Engineer: The target is the YchJ-like middle NTF2-like domain-containing protein from Desulfoplanes formicivorans, with this sequence: MQMNTHHLLAQAKPRPCPCGSGLSFGSCCGPLLEGTSRPQTAEALMRSRFTAFATGRYAYLQQTVIPSLYDKFIPDDLARSTRHVRWTRLEIEGREAGTANDIQGTVIFSARYEHNNRQHIVRERSRFEKREGAWLYAGGHLLAENQVVGTGRSIGRNTPCPCGSGKKYKKCCGKHR

The starting design is a 70-residue minibinder: QELSEEEAEEMFREIERLLRELRKGKITTMAQDAAYSQLVSALAEVENPEELRELAEEVRRVYYRWVKNQ

Folding the sequences together gives this model.
Amino acid sequence: MQMNTHHLLAQAKPRPCPCGSGLSFGSCCGPLLEGTSRPQTAEALMRSRFTAFATGRYAYLQQTVIPSLYDKFIPDDLARSTRHVRWTRLEIEGREAGTANDIQGTVIFSARYEHNNRQHIVRERSRFEKREGAWLYAGGHLLAENQVVGTGRSIGRNTPCPCGSGKKYKKCCGKHR
Amino acid sequence: QELSEEEAEEMFREIERLLRELRKGKITTMAQDAAYSQLVSALAEVENPEELRELAEEVRRVYYRWVKNQ
């Protein structure tokens, strides 16, 4: 499936691919997101999925998971649940199998995102499966606690209570009962 | 539309309970990590009944997708 938006972006000006490969978007993840090429390795799929997150291509994310994960990658849910998140960096830290001739693979990566003026780092060990010639994301688990880099706010203790009482949340509806 | 103090307290407790359950091993991907961070921040920033109701609906939907629909 080909998107007009991809064509326009590739023609307007060259940009580095968000996946951090060092290639332009049009020479790296663009064709994969557009559907004019297929990822040939688990890593290539992982890079394209990160780029899909970074560019808001949520349909691609659902299209590239095994069926048991479809409901975790519903496009409208993804758009809503990460609407204030900006994906900023991907680093591939390791691979196990996942070459063009394999049918399974693992990629270990760290991803950075910015939310609410705070930067976060998440590390994931991701599994991939090749089914009927197509690499698909098959799940993962986090390898380290999510880290906040930079300044941010803790959950507010002094915000006005939403019930309208005029009290701070912690002194009103935030009391343990 | 206004909420009673009791209704707001119940709704906050429900949201906190559901978020706590999600944190117990249901966050396994980069997308879920980011979504969780956003939900926690939204709870800290709720200022009125409409925002509270909308957040509760969103957290229930997320919980269903990540936990109940497996």

Where does it sit?

Analyst: The binder's second helix lies across a site lined by the target's F50, F53, W87, F109 and Y113, beside its stretch from R80 to V85. The third helix runs past target D71 to R83, and the first meets the cysteine-rich region near the target's C terminus. All structures here are models, so every effect on binding is a prediction.

Engineer: The first round is A35H, in the binder's second helix, where the alanine rests against target S81. How does it fare?

Analyst: It ranks far worse than the start and is dropped. The models give no reliable placement for this binder, so its contacts are unknown. A histidine ring may simply need more room than S81 leaves.

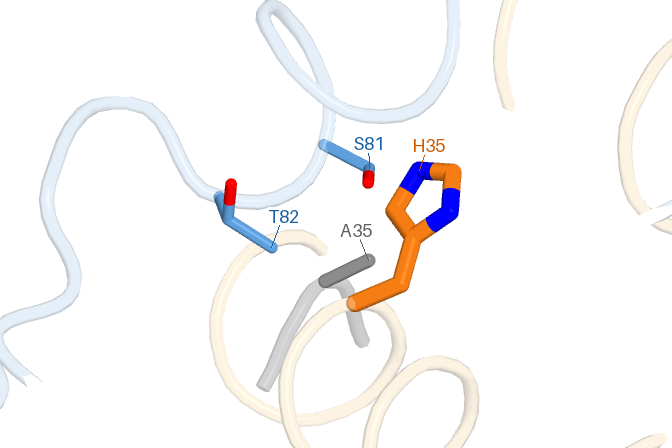
A35H near target S81 and T82, with the old side chain gray, the new one orange and target residues blue. Here and below, any dashes link polar atoms that lie close in one sampled model; the discussion ignores those that don't recur across predictions.

Engineer: In the same helix, binder D33 hydrogen-bonds to target Y113 through both side chain and backbone, and touches V122 and N146. What about D33H?

Analyst: Predicted binding is much weaker, so D33 stays. Again there is no trustworthy pose to read. Plausibly the larger, mostly neutral histidine cannot reproduce the short carboxylate's bond to tyrosine.

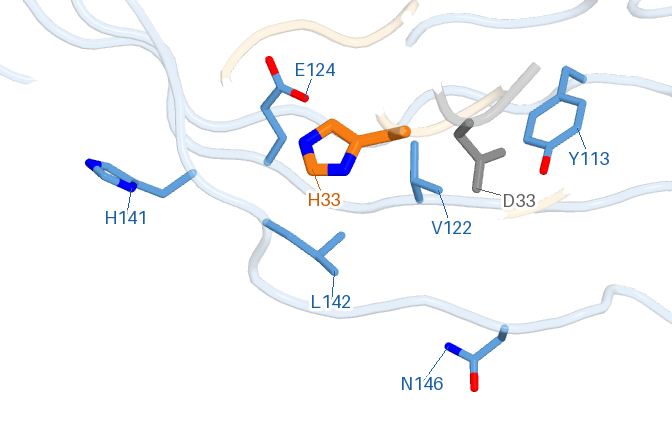
D33H with target Y113, V122, E124 and N146 among the surrounding residues.

Engineer: Binder A31, early in that helix, touches target F53. What does A31V do?

Analyst: It ranks better and becomes the best design so far. Valine keeps F53 and also reaches target F73. Its extra methyl groups probably fill hydrophobic space that alanine leaves open.

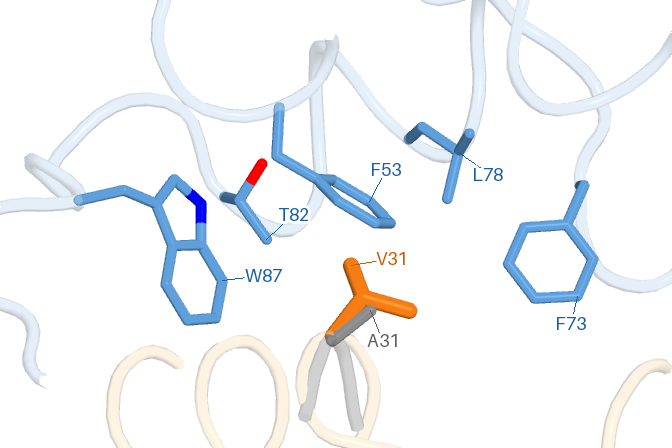
A31V amid target F53, F73, L78, T82 and W87.

Engineer: Next is Q38F, mid-helix. The binder's glutamine hydrogen-bonds to the backbone of target R80, S81, R83 and H84, and lies against T82 and H84.

Analyst: That design ranks far lower and is set aside. Phenylalanine leans on target R83, H84 and H115 but makes none of those bonds. Binder R65 gains a bond to target K72, while S37 loses one to Y113. The likely cost is covering polar backbone with a ring that cannot satisfy it.

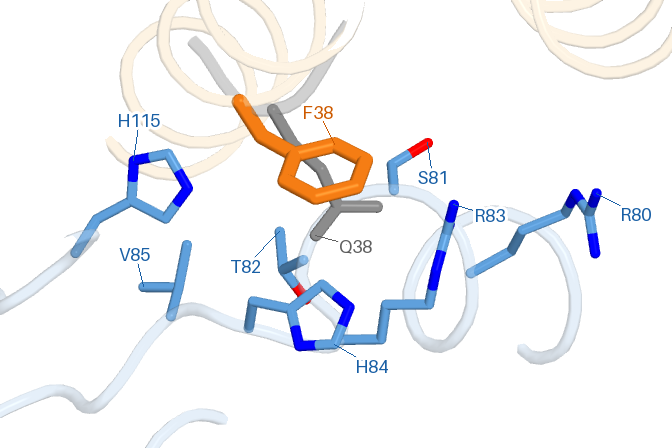
Q38F beside target R80 through V85 and H115.

Engineer: In the binder's first helix, E5 only grazes target C173. And with E5D?

Analyst: The ranking is essentially unchanged, and E5 is kept. Aspartate brushes target K175 instead, and binder V46 picks up target Y169. Shortening so peripheral a side chain seems to matter little.

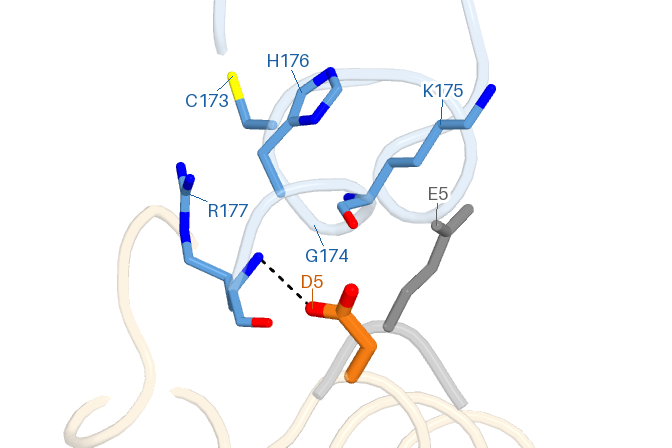
E5D near target C173 through R177.

Engineer: Back in the second helix, binder S37 hydrogen-bonds to target Y113. How does S37V compare?

Analyst: It is predicted to bind more tightly, so the best design so far now carries A31V and S37V. Valine gives up the bond but nestles against target Y113, H115, H120 and R153, while binder E5 settles onto C173. Broader nonpolar contact with those rings apparently outweighs the lost hydroxyl.

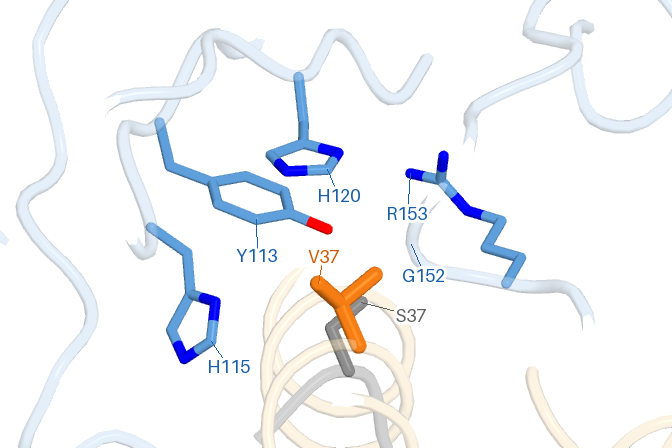
S37V with target Y113, H115, H120, G152 and R153.

Engineer: Binder E58, in the third helix, forms a salt bridge with target R83. What follows from E58R?

Analyst: The design ranks much worse, so the glutamate remains. Arginine finds no lasting partner, and binder Q38 loses its bonds to the backbone of target R80 and R83, though it gains contact with V85. A positive charge facing these arginines probably repels them and unsettles the neighboring bonds.

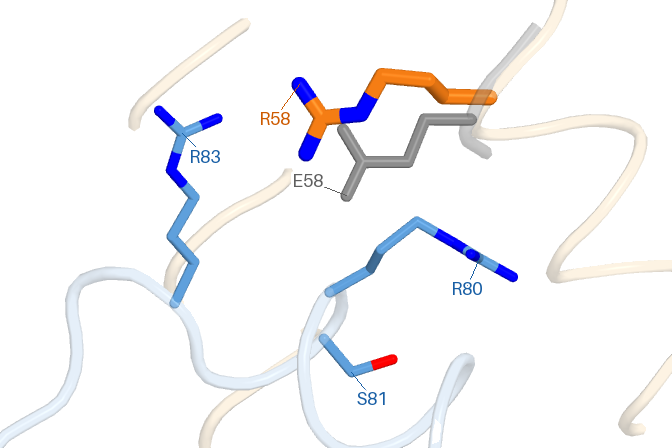
E58R opposite target R80, S81 and R83.

Engineer: Binder I27, in the loop before the second helix, has only a glancing contact with target L142. What about I27F?

Analyst: It ranks lower and is not kept. The ring does reach target L69, K72 and F73, but the loop's contacts shift. Binder T28 gains a backbone bond to target L142, T29 trades Y137 for E124, and V40 loses I155. Accommodating the ring may displace the binder at a cost its new contacts do not repay.

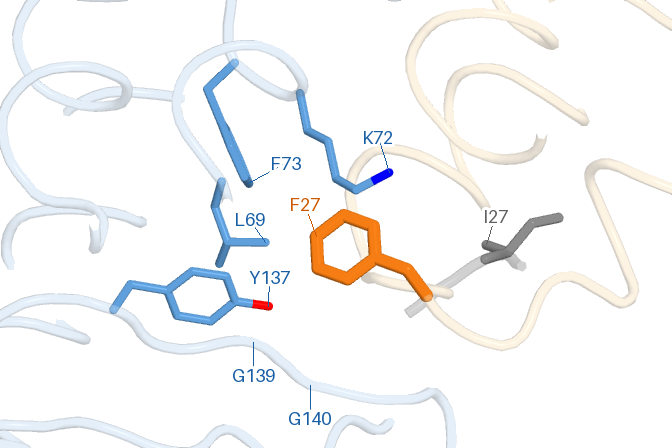
I27F, with the old binder laid onto the new pose, near target L69, K72, F73 and Y137.

Engineer: The next replacement is E47D, in the binder loop after the second helix. The glutamate skims target C161 and P162.

Analyst: It ranks about level, and E47 stays. Aspartate rests on target P160, while binder L19 loses target I155 and R23 loses its bond to the R153 backbone. Either acid seems acceptable at this edge.

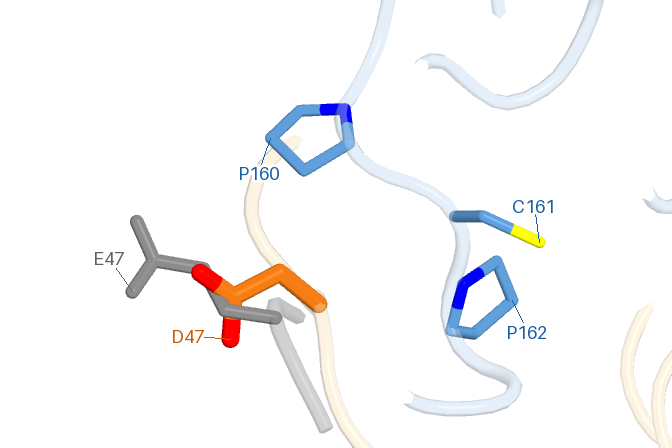
E47D beside target P160, C161 and P162.

Engineer: Binder M30, at the start of the second helix, sits among target F50, F53, W87 and F109, with a backbone bond to E124. How does M30Q do?

Analyst: It is predicted to bind far more weakly and is discarded. Glutamine retains the backbone bond and most of the ring contacts, but loses F50. Farther off, binder F12 comes away from target Y169, and R23 and V37 from R153. Although similar in length to methionine, glutamine probably pays heavily for burying a polar amide in an aromatic pocket.

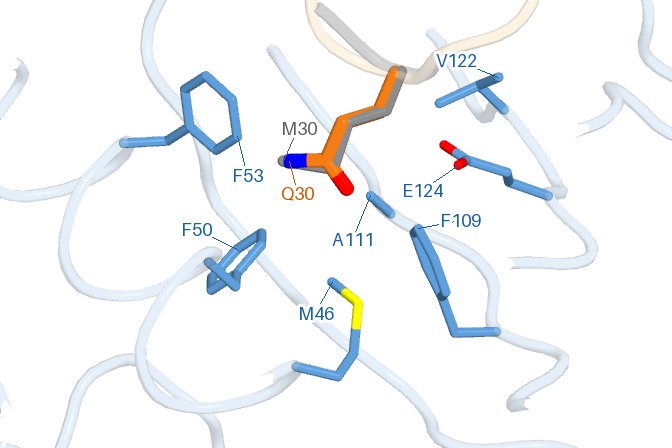
M30Q amid target M46, F50, F53, F109 and E124.

Engineer: E5D comes up again, now that binder E5 lies against target C173. What happens this time?

Analyst: There is no real change in rank, so E5 is retained. Aspartate holds no consistent contact, which suggests that touching C173 from here contributes little.

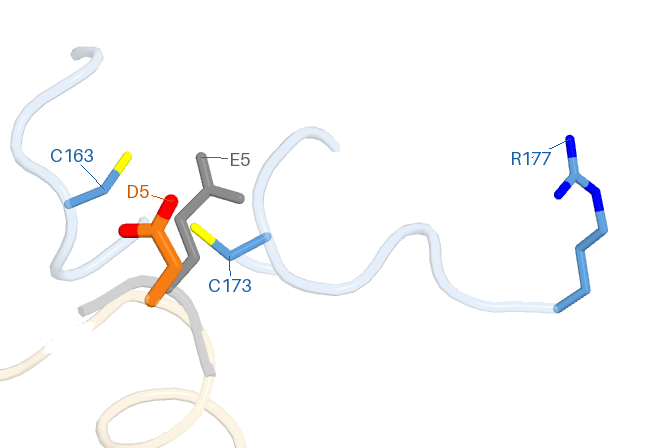
E5D near target C163, C173 and R177.

Engineer: Late in the second helix, binder A44 lightly touches target T159 and P160. What does A44S bring?

Analyst: Predicted binding is much the same, and the alanine stays. Serine just brushes P160, and its hydroxyl appears to find nothing useful.

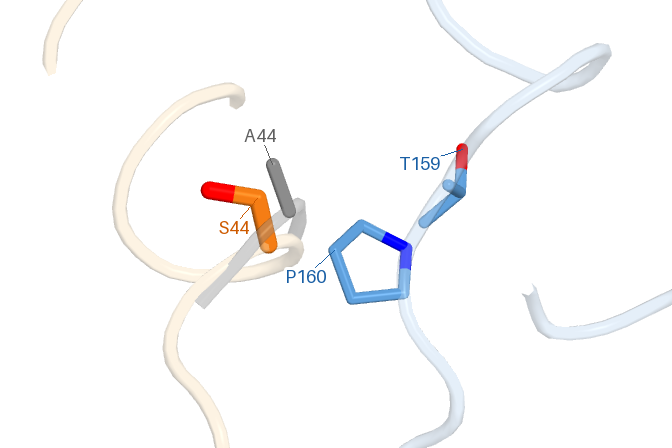
A44S next to target T159 and P160.

Engineer: And A44E, putting a longer, charged side chain in place of that lightly touching alanine?

Analyst: It also ranks about even and is not adopted. Glutamate skims target S154, I155, G156 and T159, while binder L19 loses I155, and R23 and V37 lose R153. The position is probably exposed enough to take either polar residue.

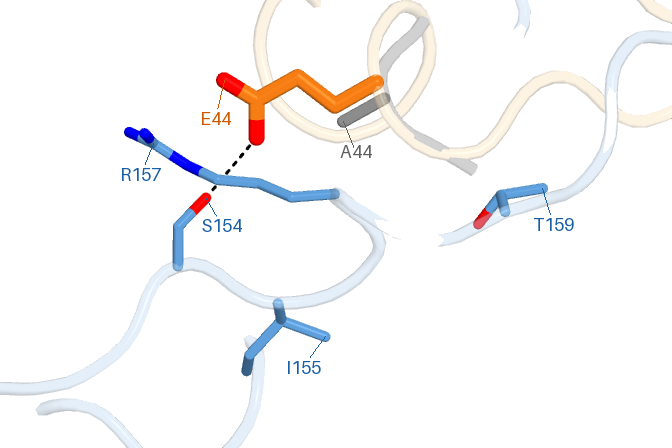
A44E near target S154, I155, R157 and T159.

Engineer: A helical turn earlier, binder V40 lies against target R153 and I155. What about V40E?

Analyst: The ranking hardly moves, so V40 remains. Glutamate makes no stable contact, even with R153 nearby. Binder E16 and L19 also lose I155, and R23 loses its bond to R153. The contacts don't explain why so much loss costs so little, though this target segment may be only loosely held.

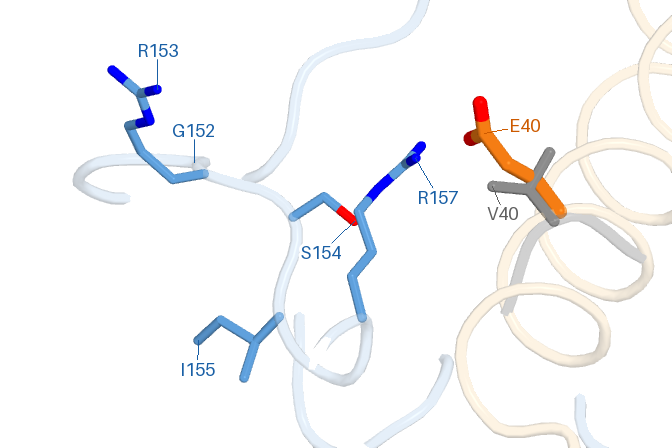
V40E with target G152 through I155 and R157.

Engineer: Binder P49 begins the third helix and grazes target P162. How does P49A fare?

Analyst: It ranks neither higher nor lower, and the proline is kept. Alanine has no regular partner. Binder L43 takes up target I155 as L19 leaves it, and R23 and Y36 lose R153. The proline's rigidity seems dispensable.

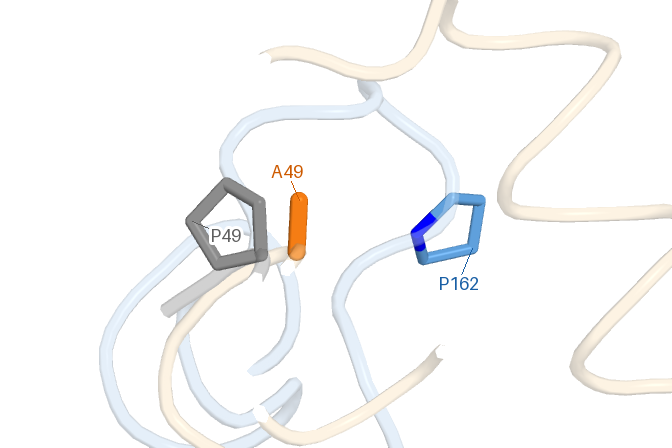
P49A near target P162.

Engineer: A35H returns, this time with both valines in place. Binder A35 still rests on target S81.

Analyst: The design ranks far worse and is dropped. This time there is a pose, with histidine against S81. Binder Q38 gains target V85, but T28 loses its backbone bond to H141, V37 loses Y113, and R23 loses R153. Both rounds fit a gap too narrow for the ring, which may pry the helix from its seat.

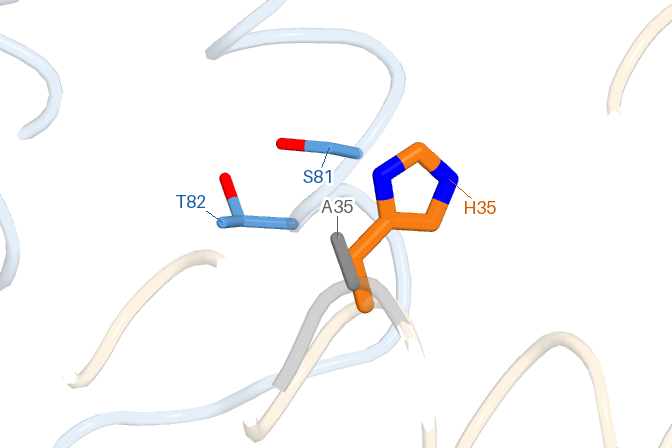
A35H beside target S81 and T82.

Engineer: Now Q38W. Binder Q38 still bonds to the backbone of target R80, S81, R83 and H84, and touches T82, H84 and H115.

Analyst: Binding is predicted to be weaker, so glutamine stays. Tryptophan lies against target S81, R83, H84 and H115, but bonds only to the S81 backbone. Binder R23, D33 and Y36 also lose R153. Neither aromatic replacement appears able to match an amide that both donates and accepts hydrogen bonds. The indole NH may explain why the drop is milder than with phenylalanine, though the backgrounds differ.

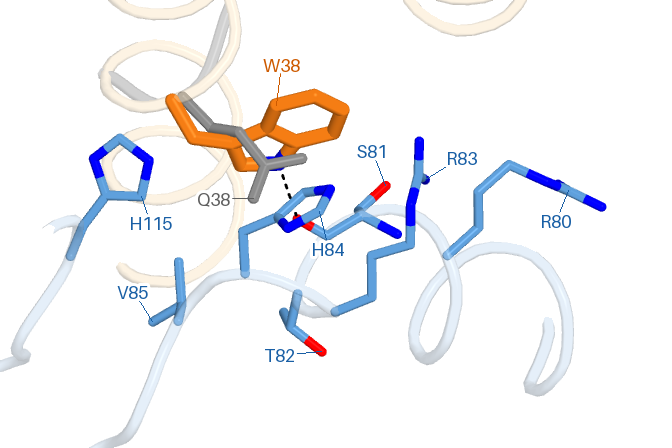
Q38W with target R80 through V85 and H115.

Engineer: In the first helix, binder E9 makes faint contact with target Y169, C173 and G174. What does E9A do?

Analyst: It ranks about the same and is not carried forward. Alanine has no persistent contact, so the glutamate's light touch probably adds little.

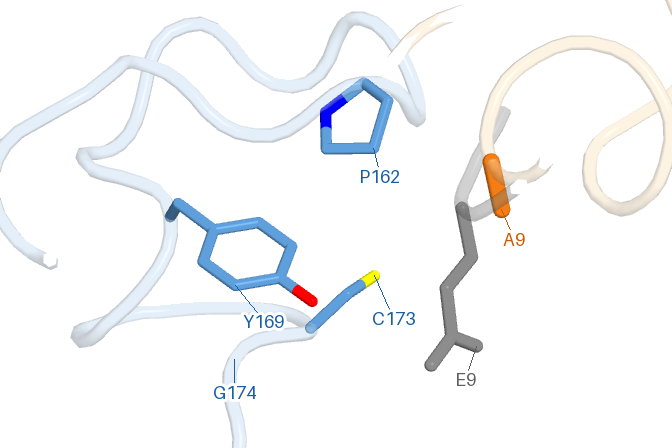
E9A near target P162, Y169, C173 and G174.

Engineer: Which design is best overall?

Analyst: The one carrying A31V and S37V, which ranks far better than the start and has a confidently predicted interface. In its final model, binder V31 touches target F53 and L78. Its sequence is: QELSEEEAEEMFREIERLLRELRKGKITTMVQDAAYVQLVSALAEVENPEELRELAEEVRRVYYRWVKNQ

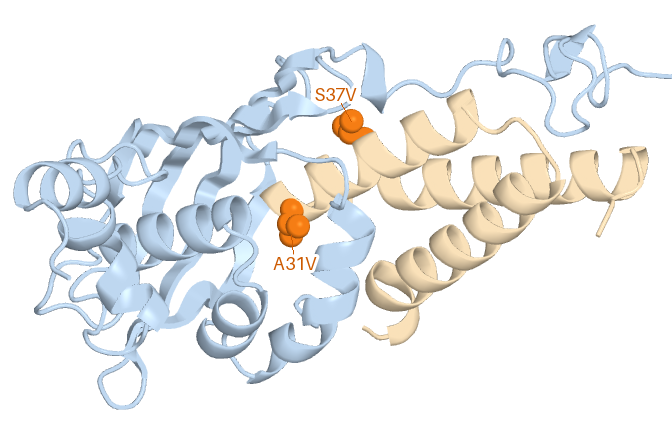
The final complex, with the target pale blue, the binder pale orange and the side chains that differ from the start as orange spheres.

Engineer: So what does this target want from a binder?

Analyst: The predictions favor an interface carried by the binder's second helix. They favor methionine at 30 in the target's aromatic pocket, and compact hydrophobic valines at 31, against target F53, and at 37, against Y113, H115 and H120. Position 35 suits a small residue facing target S81. The polar anchors to keep are binder D33 for target Y113, Q38 for the backbone around S81, and the third helix's E58 for R83.

Binder positions 5, 9, 40, 44, 47 and 49 tolerate the replacements tried, with no clear gain. The predictions argue against a polar amide at 30, histidine at 33 or 35, aromatic rings at 27 or 38, and a positive charge at 58.